Researcher: The target is a bacterial DUF427 domain-containing protein: MAKGHTITIEQGTRRVRVVRDGRVLADSARPLVLRETGCPVRYYLPAEDVRLDLLTPSGTHTHCPFKGTASYWSLPDAPDLVWSYPDPKPDVAAIKGHLCFYEVEVE

The starting antibody Fv, with heavy (H:) and light (L:) chains each numbered sequentially, is: VH: EVQLVESGGDLVKPGGSLKLSCAASGFLFKYFDMSWVRQTPDKRLEWVATIYYRDGSTYYPDSVKGRFTISRDNAKNTLYLQMSSLKSEDSAMYYCARNGPYVNDGFDYWGQGTLVTVSA VL: DIVMTQSPSSLTVTAGEKVTMSCTSSQSLFNDDWGVNFLTWYQQKPGQPPKVLIYWAKYRHSGVPDRFTGSGSGTDFTLTISSVQAEDLAVYYCQNLEYYPLTFGGGTKLELK

Modelled complex:
């Protein structure tokens, strides 16, 4: 029963939106759905579906030994709200350049 | 950047009660598990309590279980530790700590601490 | 409870020297589900709170200099500082995160000549 840590990525079929203070920060019909042992389901959105022009790059970087180094973006009232893996590890290459928010609305 | 500021430490008598607070800023508090860790006068570190953000479940070592309660107010970005039935061995510097973003990766940011002294 | 034992309790070295310190646990900290050891190293400089250095036994936290290396597995873990700098004067703690209660080691105090 005990397996090592696993990550699976599948093409999502449901629309995902991020709305904050009346503004749409992201709206994607093509989210990647990442499932990771012991973690909440995460939705990685193509960059073209994210309003990066409304977000400020952060100096924060975190290192996941399974996914690589994450870069972050913020709003003034929401520090490090969204992250991305610009150079992900081979097993999760599909999320390259996709952006992930802590919370999304799934339709 | 990430800041954790504890308050509420005081001198109390054995059997007394005290409530500690930790004001958090610089991160999305509601998406992080939070903990309290204490450092006794001999410099030993002891984990005291953890509260999980997803379901609010709480965990404690036997040394404080039943006497201490960790809680949080996400609207105020504040973590609490309610302490009761205090003993001399509870005397320590109490640190507010943020659990890291990965599973069981430790405590990635700590406050400056608040001092609790339990003495007759 | 998992007992975490650190050695030596203190050491004094000259700047630029390589330093190795040990942390052993009374039970294995290797987690089969994650394929990693749930062991974290902290640095506490005088008058400051602890600061995370290494998580999962060998992964440096963001901003930690390359001279800090964590290694080991199961019950035996090592923190190595390849070339000690003046700012590395601190007490170093290891912590079990595999089993509750989340116990710490007693610390290794690093002093410079």
């Amino acid at each position: 029963m005990a397996k090592g840590h696993t990550i699976t990525i599948e093409q999502g079929t449901r629309r995902v939106r991020v709305v904050r203070d009346g503004r749409v920060l992201a709206d994607s019909a093509r989210p990647l759905v990442l499932r990771e042992t012991g973690c909440p389901v995460r939705y990685y959105l193509p960059a073209e579906d994210v309003r990066l022009d409304l977000l400020t790059p952060s100096g924060t970087h975190t290192h996941c030994p399974f996914k690589g180094t994450a870069s972050y973006w913020s709003l003034p009232d929401a520090p490090d709200l969204v992250w991305s893996y610009p150079d992900p590890k081979p097993d999760v290459a599909a999320i390259k350049g996709h952006l992930c928010f802590y919370e999304v609305e799934v339709e | 950047e990430v800041q954790l500021v504890e308050s509420g430490g005081d001198l109390v008598k054995p059997g007394g009660s005290l409530k500690l607070s930790c004001a958090a800023s610089g991160f999305l508090f509601k998406y992080f598990d939070m903990s309290w860790v204490r450092q006794t006068p001999d410099k030993r570190l002891e984990w005291v309590a953890t509260i999980y953000y997803r379901d609010g479940s709480t965990y404690y070592p036997d040394s404080v279980k039943g006497r201490f309660t960790i809680s949080r107010d996400n609207a105020k970005n504040t973590l609490y530790l309610q302490m009761s039935s205090l003993k001399s061995e509870d005397s320590a510097m109490y640190y507010c700590a943020r659990n890291g973003p990965y599973v069981n990766d430790g405590f990635d940011y700590w406050g400056q601490g608040t001092l609790v002294t339990v003495s007759a | 409870d998992i007992v975490m034992t650190q050695s030596p309790s203190s050491l004094t070295v000259t700047a630029g020297e390589k330093v190795t310190m040990s942390c052993t646990s009374s039970q294995s900290l290797f987690n089969d589900d994650w394929g990693v050891n749930f062991l974290t190293w902290y640095q506490q400089k005088p008058g400051q709170p602890p600061k995370v250095l290494i998580y999962w036994a060998k992964y440096r936290h963001s901003g930690v200099p390359d001279r800090f290396t964590g290694s080991g597995s199961g019950t035996d873990f090592t923190l190595t500082i390849s070339s000690v700098q003046a700012e590395d004067l601190a007490v170093y703690y290891c912590q079990n995160l595999e089993y509750y209660p989340l116990t710490f080691g007693g610390g290794t105090k690093l002093e410079l000549k």

Modeller: Every structure and binding outcome here is computed, not measured.

Researcher: For the first step, is H:G26R/H:L28H predicted to be better, worse or a tie?

Modeller: Much worse. In the starting design, H:Leu28 in CDR-H1 rests against target Ala78, Leu81 and Tyr102, while H:Gly26 grazes target Pro79. The variant has no reliable placement on the target. Polar histidine may suit that greasy patch poorly, but the bulky arginine could also be responsible.

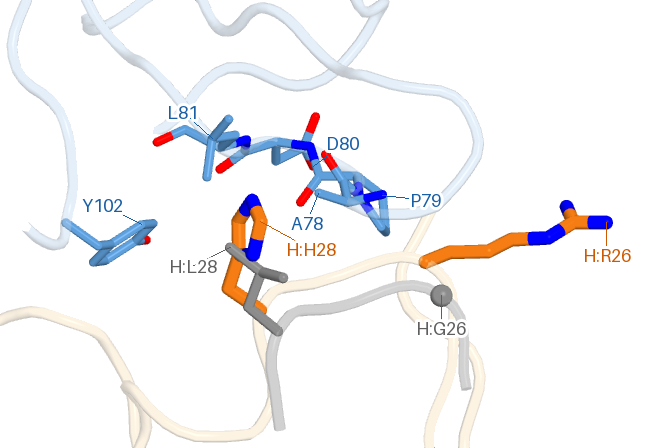
H:G26R/H:L28H near target Ala78, Pro79, Leu81 and Tyr102, with old side chains gray, new ones orange and target residues blue. Throughout, dashed lines are the polar contacts of just the one model drawn; the text goes by what most predictions agree on, which may be fewer bonds.

Researcher: Is H:F27I/H:L28N an upgrade over the starting design?

Modeller: No, it's a large predicted downgrade, again without a dependable pose. H:Phe27 only brushes target Pro79, so the likelier cost is putting a polar amide where H:Leu28 offers a hydrophobic surface.

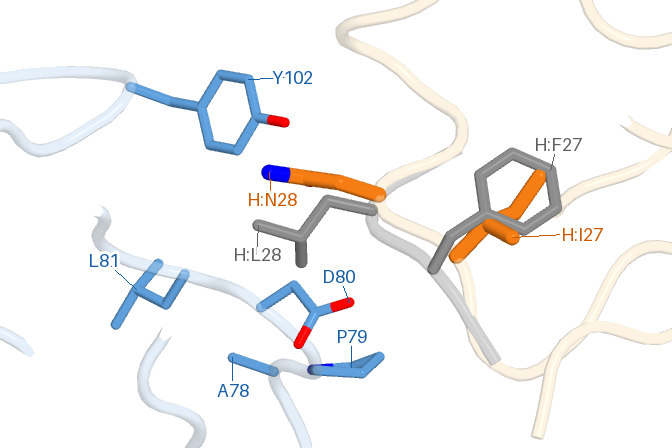
H:F27I/H:L28N overlaid on the earlier pose, near target Pro79, Leu81 and Tyr102.

Researcher: What does H:G26V/L:S62G do to affinity?

Modeller: It reduces predicted affinity. L:Ser62 in CDR-L2 hydrogen-bonds to the backbone of target His61, whereas glycine, lacking the hydroxyl, merely skims target His63. H:Val26 makes only glancing contact with target Pro79 and Asp80, apparently offering little in return.

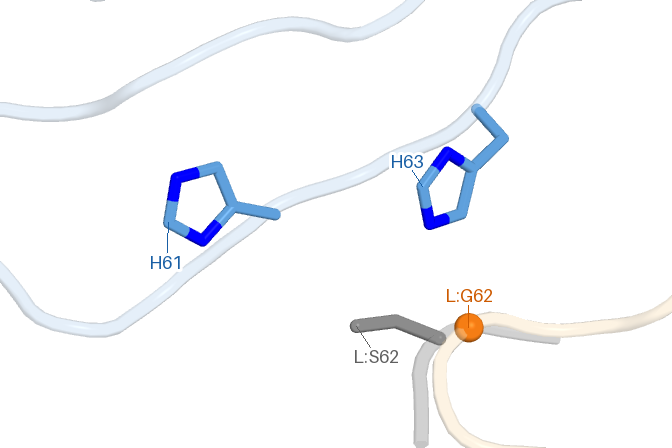
L:S62G beside target His61 and His63.

Researcher: Is H:Y31V/H:Y53F/L:Y55D likely to make the binder stickier?

Modeller: No, it's predicted to be far less sticky, and no clear pose emerges. H:Tyr31 lies against target Tyr102 and Glu103 and hydrogen-bonds to the glutamate, a bond valine's side chain cannot make. Framework residue L:Tyr55 bonds to the backbone of target His63, probably beyond aspartate's reach. H:Tyr53 is marginal, near target Pro40 and Arg42.

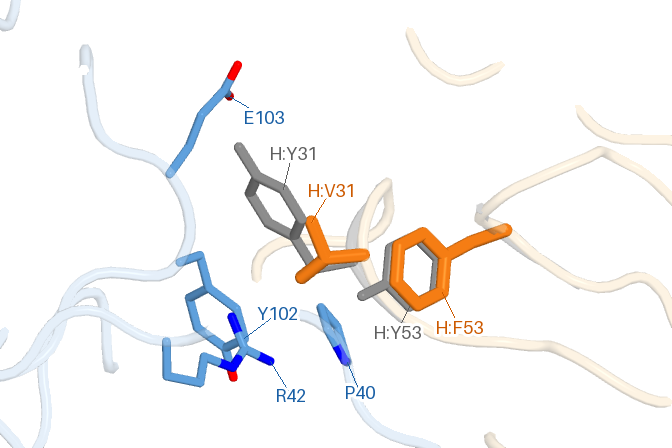
H:Y31V/H:Y53F overlaid on the earlier pose, near target Pro40, Arg42, Tyr102 and Glu103.

Researcher: What does H:Y102K/L:D32R do to the strength of the complex?

Modeller: It weakens it greatly in the prediction, leaving the placement uncertain. H:Tyr102 in CDR-H3 sits against target His63 and Cys64, hydrogen-bonding to Thr62 and the Cys64 backbone. Lysine lacks its flat ring. L:Arg32 also puts positive charge where aspartate lies near target Lys3, so either edit could hurt.

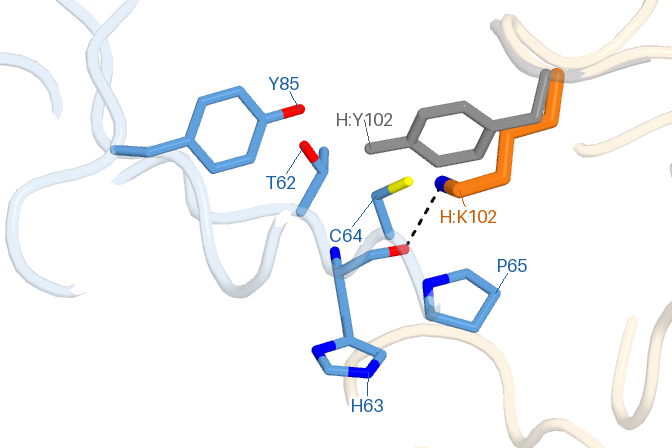
H:Y102K near target Thr62, His63 and Cys64.

Researcher: How would you tag H:Y102F/L:D32E/L:Y55R: better, worse or tie?

Modeller: Better, as predicted, so it becomes the best design so far. H:Phe102 gives up the tyrosine's hydrogen bonds but fits against target Thr62, His63 and Cys64, suggesting the ring matters more than the hydroxyl. L:Glu32 gains a backbone-to-backbone bond with target Lys3, and long L:Arg55 keeps the bond to the target His63 backbone. L:Ser62 loses its bond to target His61. No single edit can take the credit.

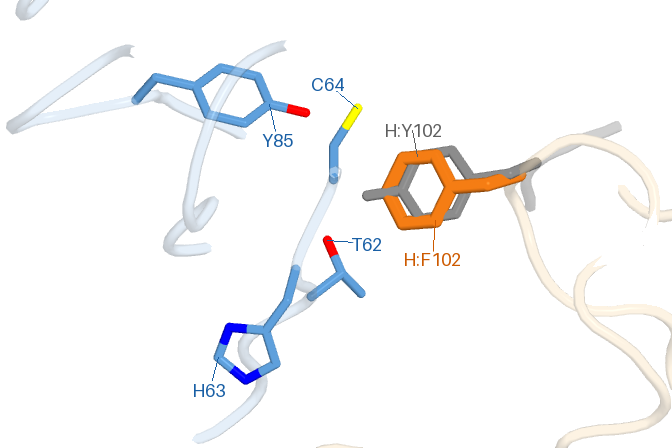
H:Y102F near target Thr62, His63 and Cys64.

Researcher: Is H:G26R/H:Y31K an upgrade over that design?

Modeller: No, a steep computed downgrade, with no trustworthy pose. Lysine could in principle pair with target Glu103, but it removes the H:Tyr31 ring from target Tyr102. Arginine replacing H:Gly26, beside target Pro79, is also a suspect, as in the first step.

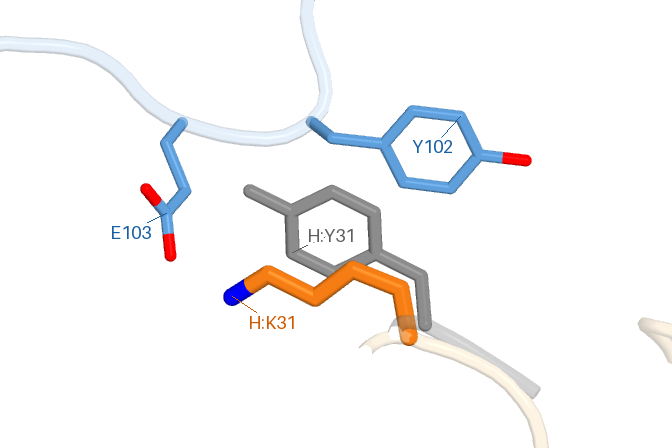
H:Y31K overlaid on the earlier pose, beside target Tyr102 and Glu103.

Researcher: How does H:G26K/L:Y59K affect affinity?

Modeller: Predicted affinity falls sharply, and the binder finds no settled position. L:Tyr59 in CDR-L2 leans on target Pro65, and aromatic rings generally suit proline better than lysine does. Replacing H:Gly26 may separately disturb the shape of CDR-H1.

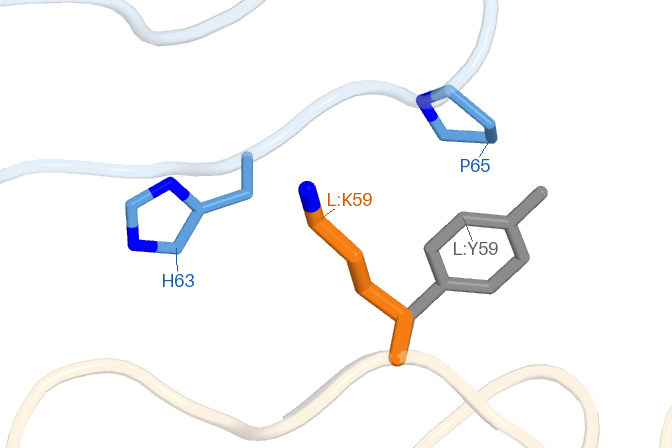
L:Y59K overlaid on the earlier pose, beside target His63 and Pro65.

Researcher: Should H:R54E/L:K58E make it stickier?

Modeller: No, it's expected to be less sticky. H:Arg54 in CDR-H2 lies against target Pro40, which the shorter glutamate hardly reaches. Position L:58 has no consistent contact before or after. The lost packing may explain it, though the charge reversals could contribute.

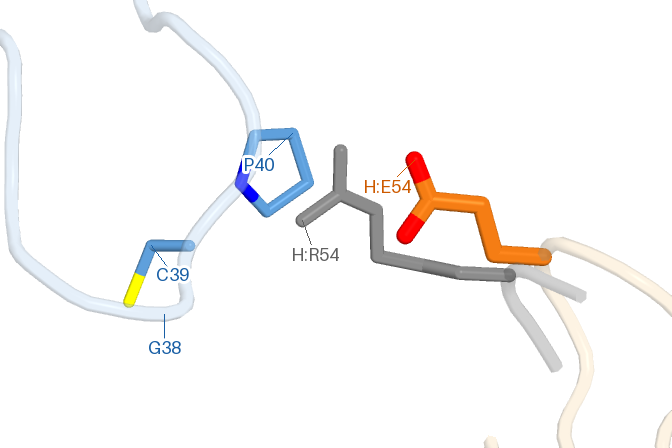
H:R54E near target Gly38, Cys39 and Pro40.

Researcher: What happens to the complex with H:F32L/L:G35P?

Modeller: It weakens in the model. H:Phe32's faint contact with target Tyr102 disappears, while L:Pro35 in CDR-L1 sits more snugly on target Ala2 than glycine does. These small changes don't clearly explain the result.

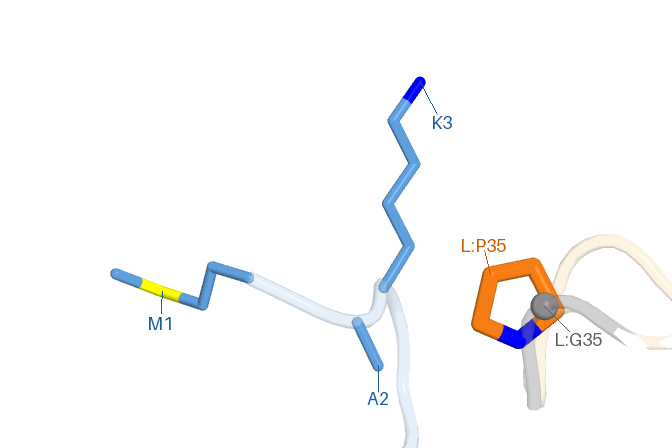
L:G35P beside target Met1, Ala2 and Lys3.

Researcher: Better, worse or tie for L:S62W/L:Y100I?

Modeller: Better in the prediction, and both edits carry forward. L:Ser62 by now only grazes target His61. Tryptophan hydrogen-bonds to that histidine and spreads its broad ring against it and target Thr69. Position L:100 in CDR-L3 makes no lasting contact either way, so tryptophan is the likelier contributor, though it isn't tested alone.

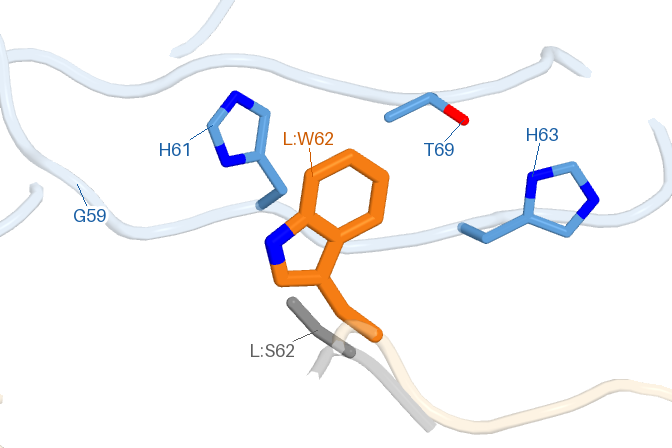
L:S62W near target His61, His63 and Thr69.

Researcher: Does H:L28G/H:F102H/L:D33E upgrade the best design so far?

Modeller: No, it's a major predicted downgrade, lacking a credible pose. Glycine removes the side chain covering target Ala78, Leu81 and Tyr102, and histidine puts a more polar ring where H:Phe102 meets target Thr62, His63 and Cys64. L:Asp33 bonds to target His5 through their backbones, which glutamate could in principle preserve.

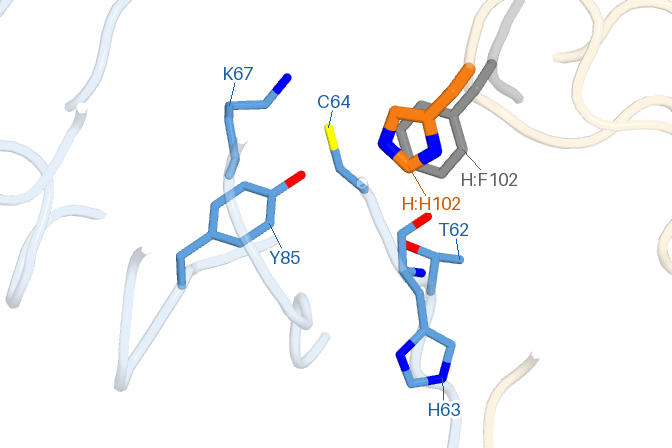
H:F102H near target Thr62, His63 and Cys64.

Researcher: What does L:D33P/L:W34P do to affinity?

Modeller: It greatly reduces computed affinity. Proline has no backbone NH and restricts loop shape; L:Pro33 touches target Gly4 but loses the His5 bond. L:Trp34 spans target His5, Thr37 and Phe66, whereas proline misses Thr37. L:Val36 picks up target Phe66 as L:Trp56 loses it, apparently without compensating.

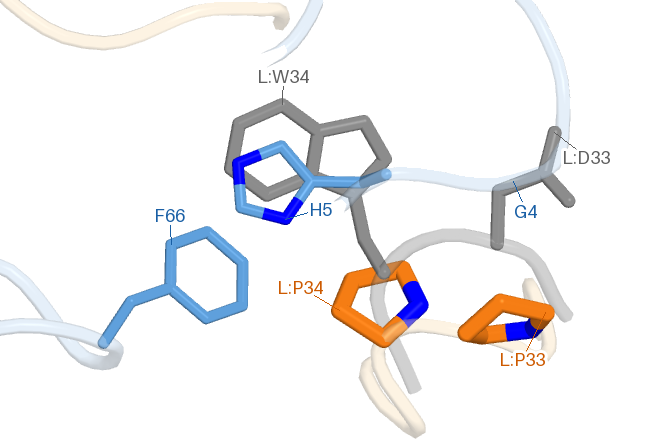
L:D33P/L:W34P near target Gly4, His5 and Phe66, with the earlier binder overlaid on the new pose.

Researcher: Is H:F27L/H:L28F likely to be stickier?

Modeller: No, far less sticky by prediction, with no convincing placement. Both positions stay hydrophobic, so greasiness alone seems insufficient. The patch at target Ala78, Leu81 and Tyr102 may need leucine's shape, or H:Phe27, beside target Pro79, may support the loop.

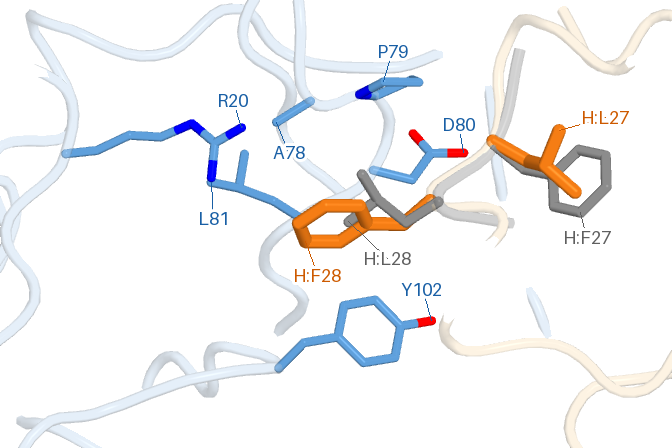
H:F27L/H:L28F near target Ala78, Pro79, Leu81 and Tyr102.

Researcher: What does H:G26A/L:D33Y do to the complex's strength?

Modeller: It's predicted to weaken it greatly. Yet L:Tyr33 keeps the backbone bond to target His5, bonds to the Gly4 backbone and lies against Gly4 and Thr37, while L:Glu32 regains its bond to target Lys3. H:Ala26 still brushes target Pro79. The contacts don't account for the drop, but every replacement of H:Gly26 so far accompanies a loss, hinting that the loop needs glycine's flexibility.

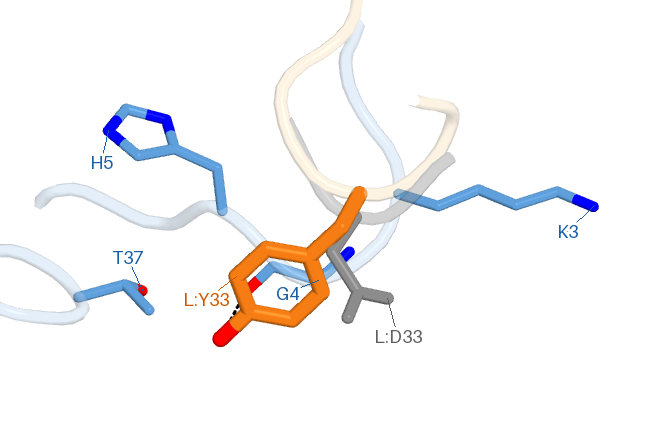
L:D33Y near target Gly4, His5 and Thr37.

Researcher: Which tag fits H:F102D/L:R55N: better, worse or tie?

Modeller: Worse, by a wide predicted margin. Of phenylalanine's contacts, small, charged H:Asp102 retains only target Cys64. L:Asn55 loses the bond to the target His63 backbone, probably being too short, and L:Trp34 leaves target Thr37. H:Pro101 now meets target Thr62, and L:Glu32 and L:Asp33 form backbone bonds with target Lys3, but these seem poor substitutes.

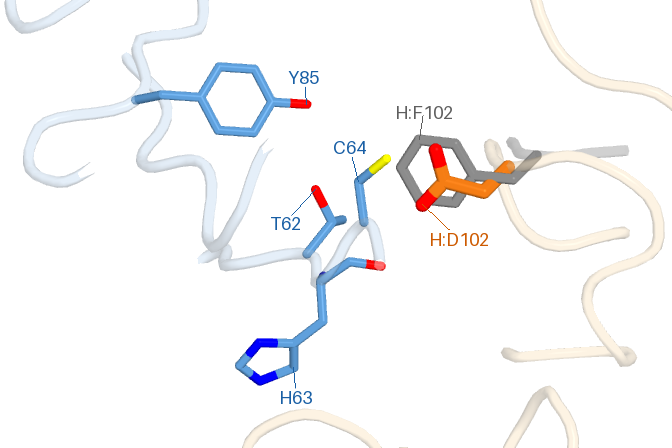
H:F102D near target Thr62, His63 and Cys64.

Researcher: Is H:F27M/H:Y31D an upgrade?

Modeller: No, it's a large modelled downgrade, and the pose is unresolved. Aspartate removes the ring lying on target Tyr102 and may repel target Glu103, tyrosine's hydrogen-bond partner. Losing H:Phe27 near target Pro79 may add to the cost.

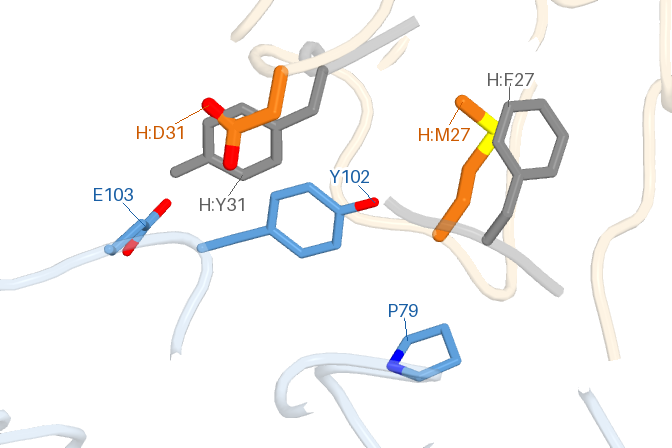
H:F27M/H:Y31D near target Pro79, Tyr102 and Glu103.

Researcher: And what does H:Y53Q/L:V36L do to affinity?

Modeller: It raises predicted affinity, and both edits are kept. L:Val36 has no stable contact, but the longer leucine reaches hydrophobic target Pro65 and Phe66, while L:Trp56 gives up Phe66. H:Gln53 loses tyrosine's slight touch on target Pro40. The leucine is the more plausible source of the gain, though the edits aren't separated.

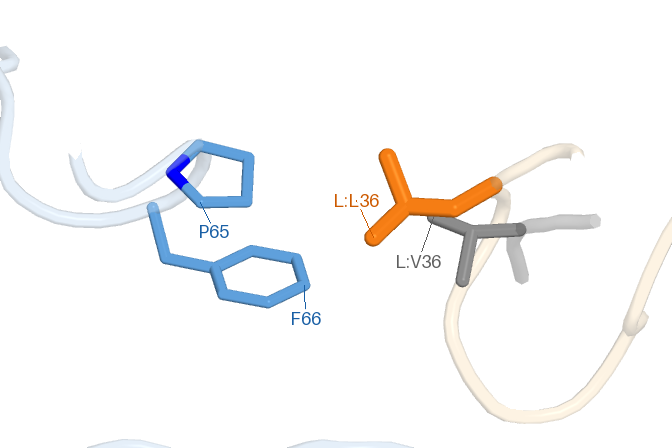
L:V36L beside target Pro65 and Phe66.

Researcher: Which design is best overall?

Modeller: That one, combining H:Y53Q/H:Y102F with L:D32E/L:V36L/L:Y55R/L:S62W/L:Y100I. It is predicted to bind far better than the start, with a confidently modelled interface: VH: EVQLVESGGDLVKPGGSLKLSCAASGFLFKYFDMSWVRQTPDKRLEWVATIYQRDGSTYYPDSVKGRFTISRDNAKNTLYLQMSSLKSEDSAMYYCARNGPFVNDGFDYWGQGTLVTVSA VL: DIVMTQSPSSLTVTAGEKVTMSCTSSQSLFNEDWGLNFLTWYQQKPGQPPKVLIRWAKYRHWGVPDRFTGSGSGTDFTLTISSVQAEDLAVYYCQNLEYIPLTFGGGTKLELK

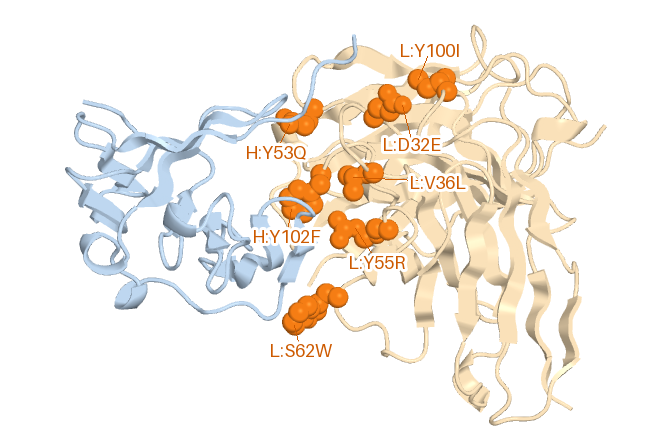
The final complex, with the target pale blue, the binder pale orange and side chains that differ from the start as orange spheres.

Researcher: What does this target want from a binder?

Modeller: The predictions favor hydrophobic and aromatic side chains that fit its surface. In the heavy chain, that means H:Leu28 on target Ala78, Pro79, Leu81 and Tyr102; H:Tyr31 on target Tyr102 and Glu103; and H:Phe102 along target Thr62 to Cys64. In the light chain, L:Trp34 covers target His5, Thr37 and Phe66; L:Leu36, L:Trp56 and L:Tyr59 gather around target Pro65; and L:Trp62 meets target His61 and Thr69.

They also favor well-placed polar contacts. In the final model, H:Lys30 forms a salt bridge with target Glu103, long H:Arg54 and L:Arg55 reach the backbones of target Gly38 and His63 respectively, and L:Asp33 pairs its backbone with that of target His5.

They disfavor replacing H:Gly26, H:Phe27 or H:Leu28, trading the interface's aromatic rings for charged or small residues, shortening the side chain at L:55, and putting prolines in CDR-L1. Since the edits all come in combination, these are inferred preferences, and extra contacts alone don't guarantee better predicted binding.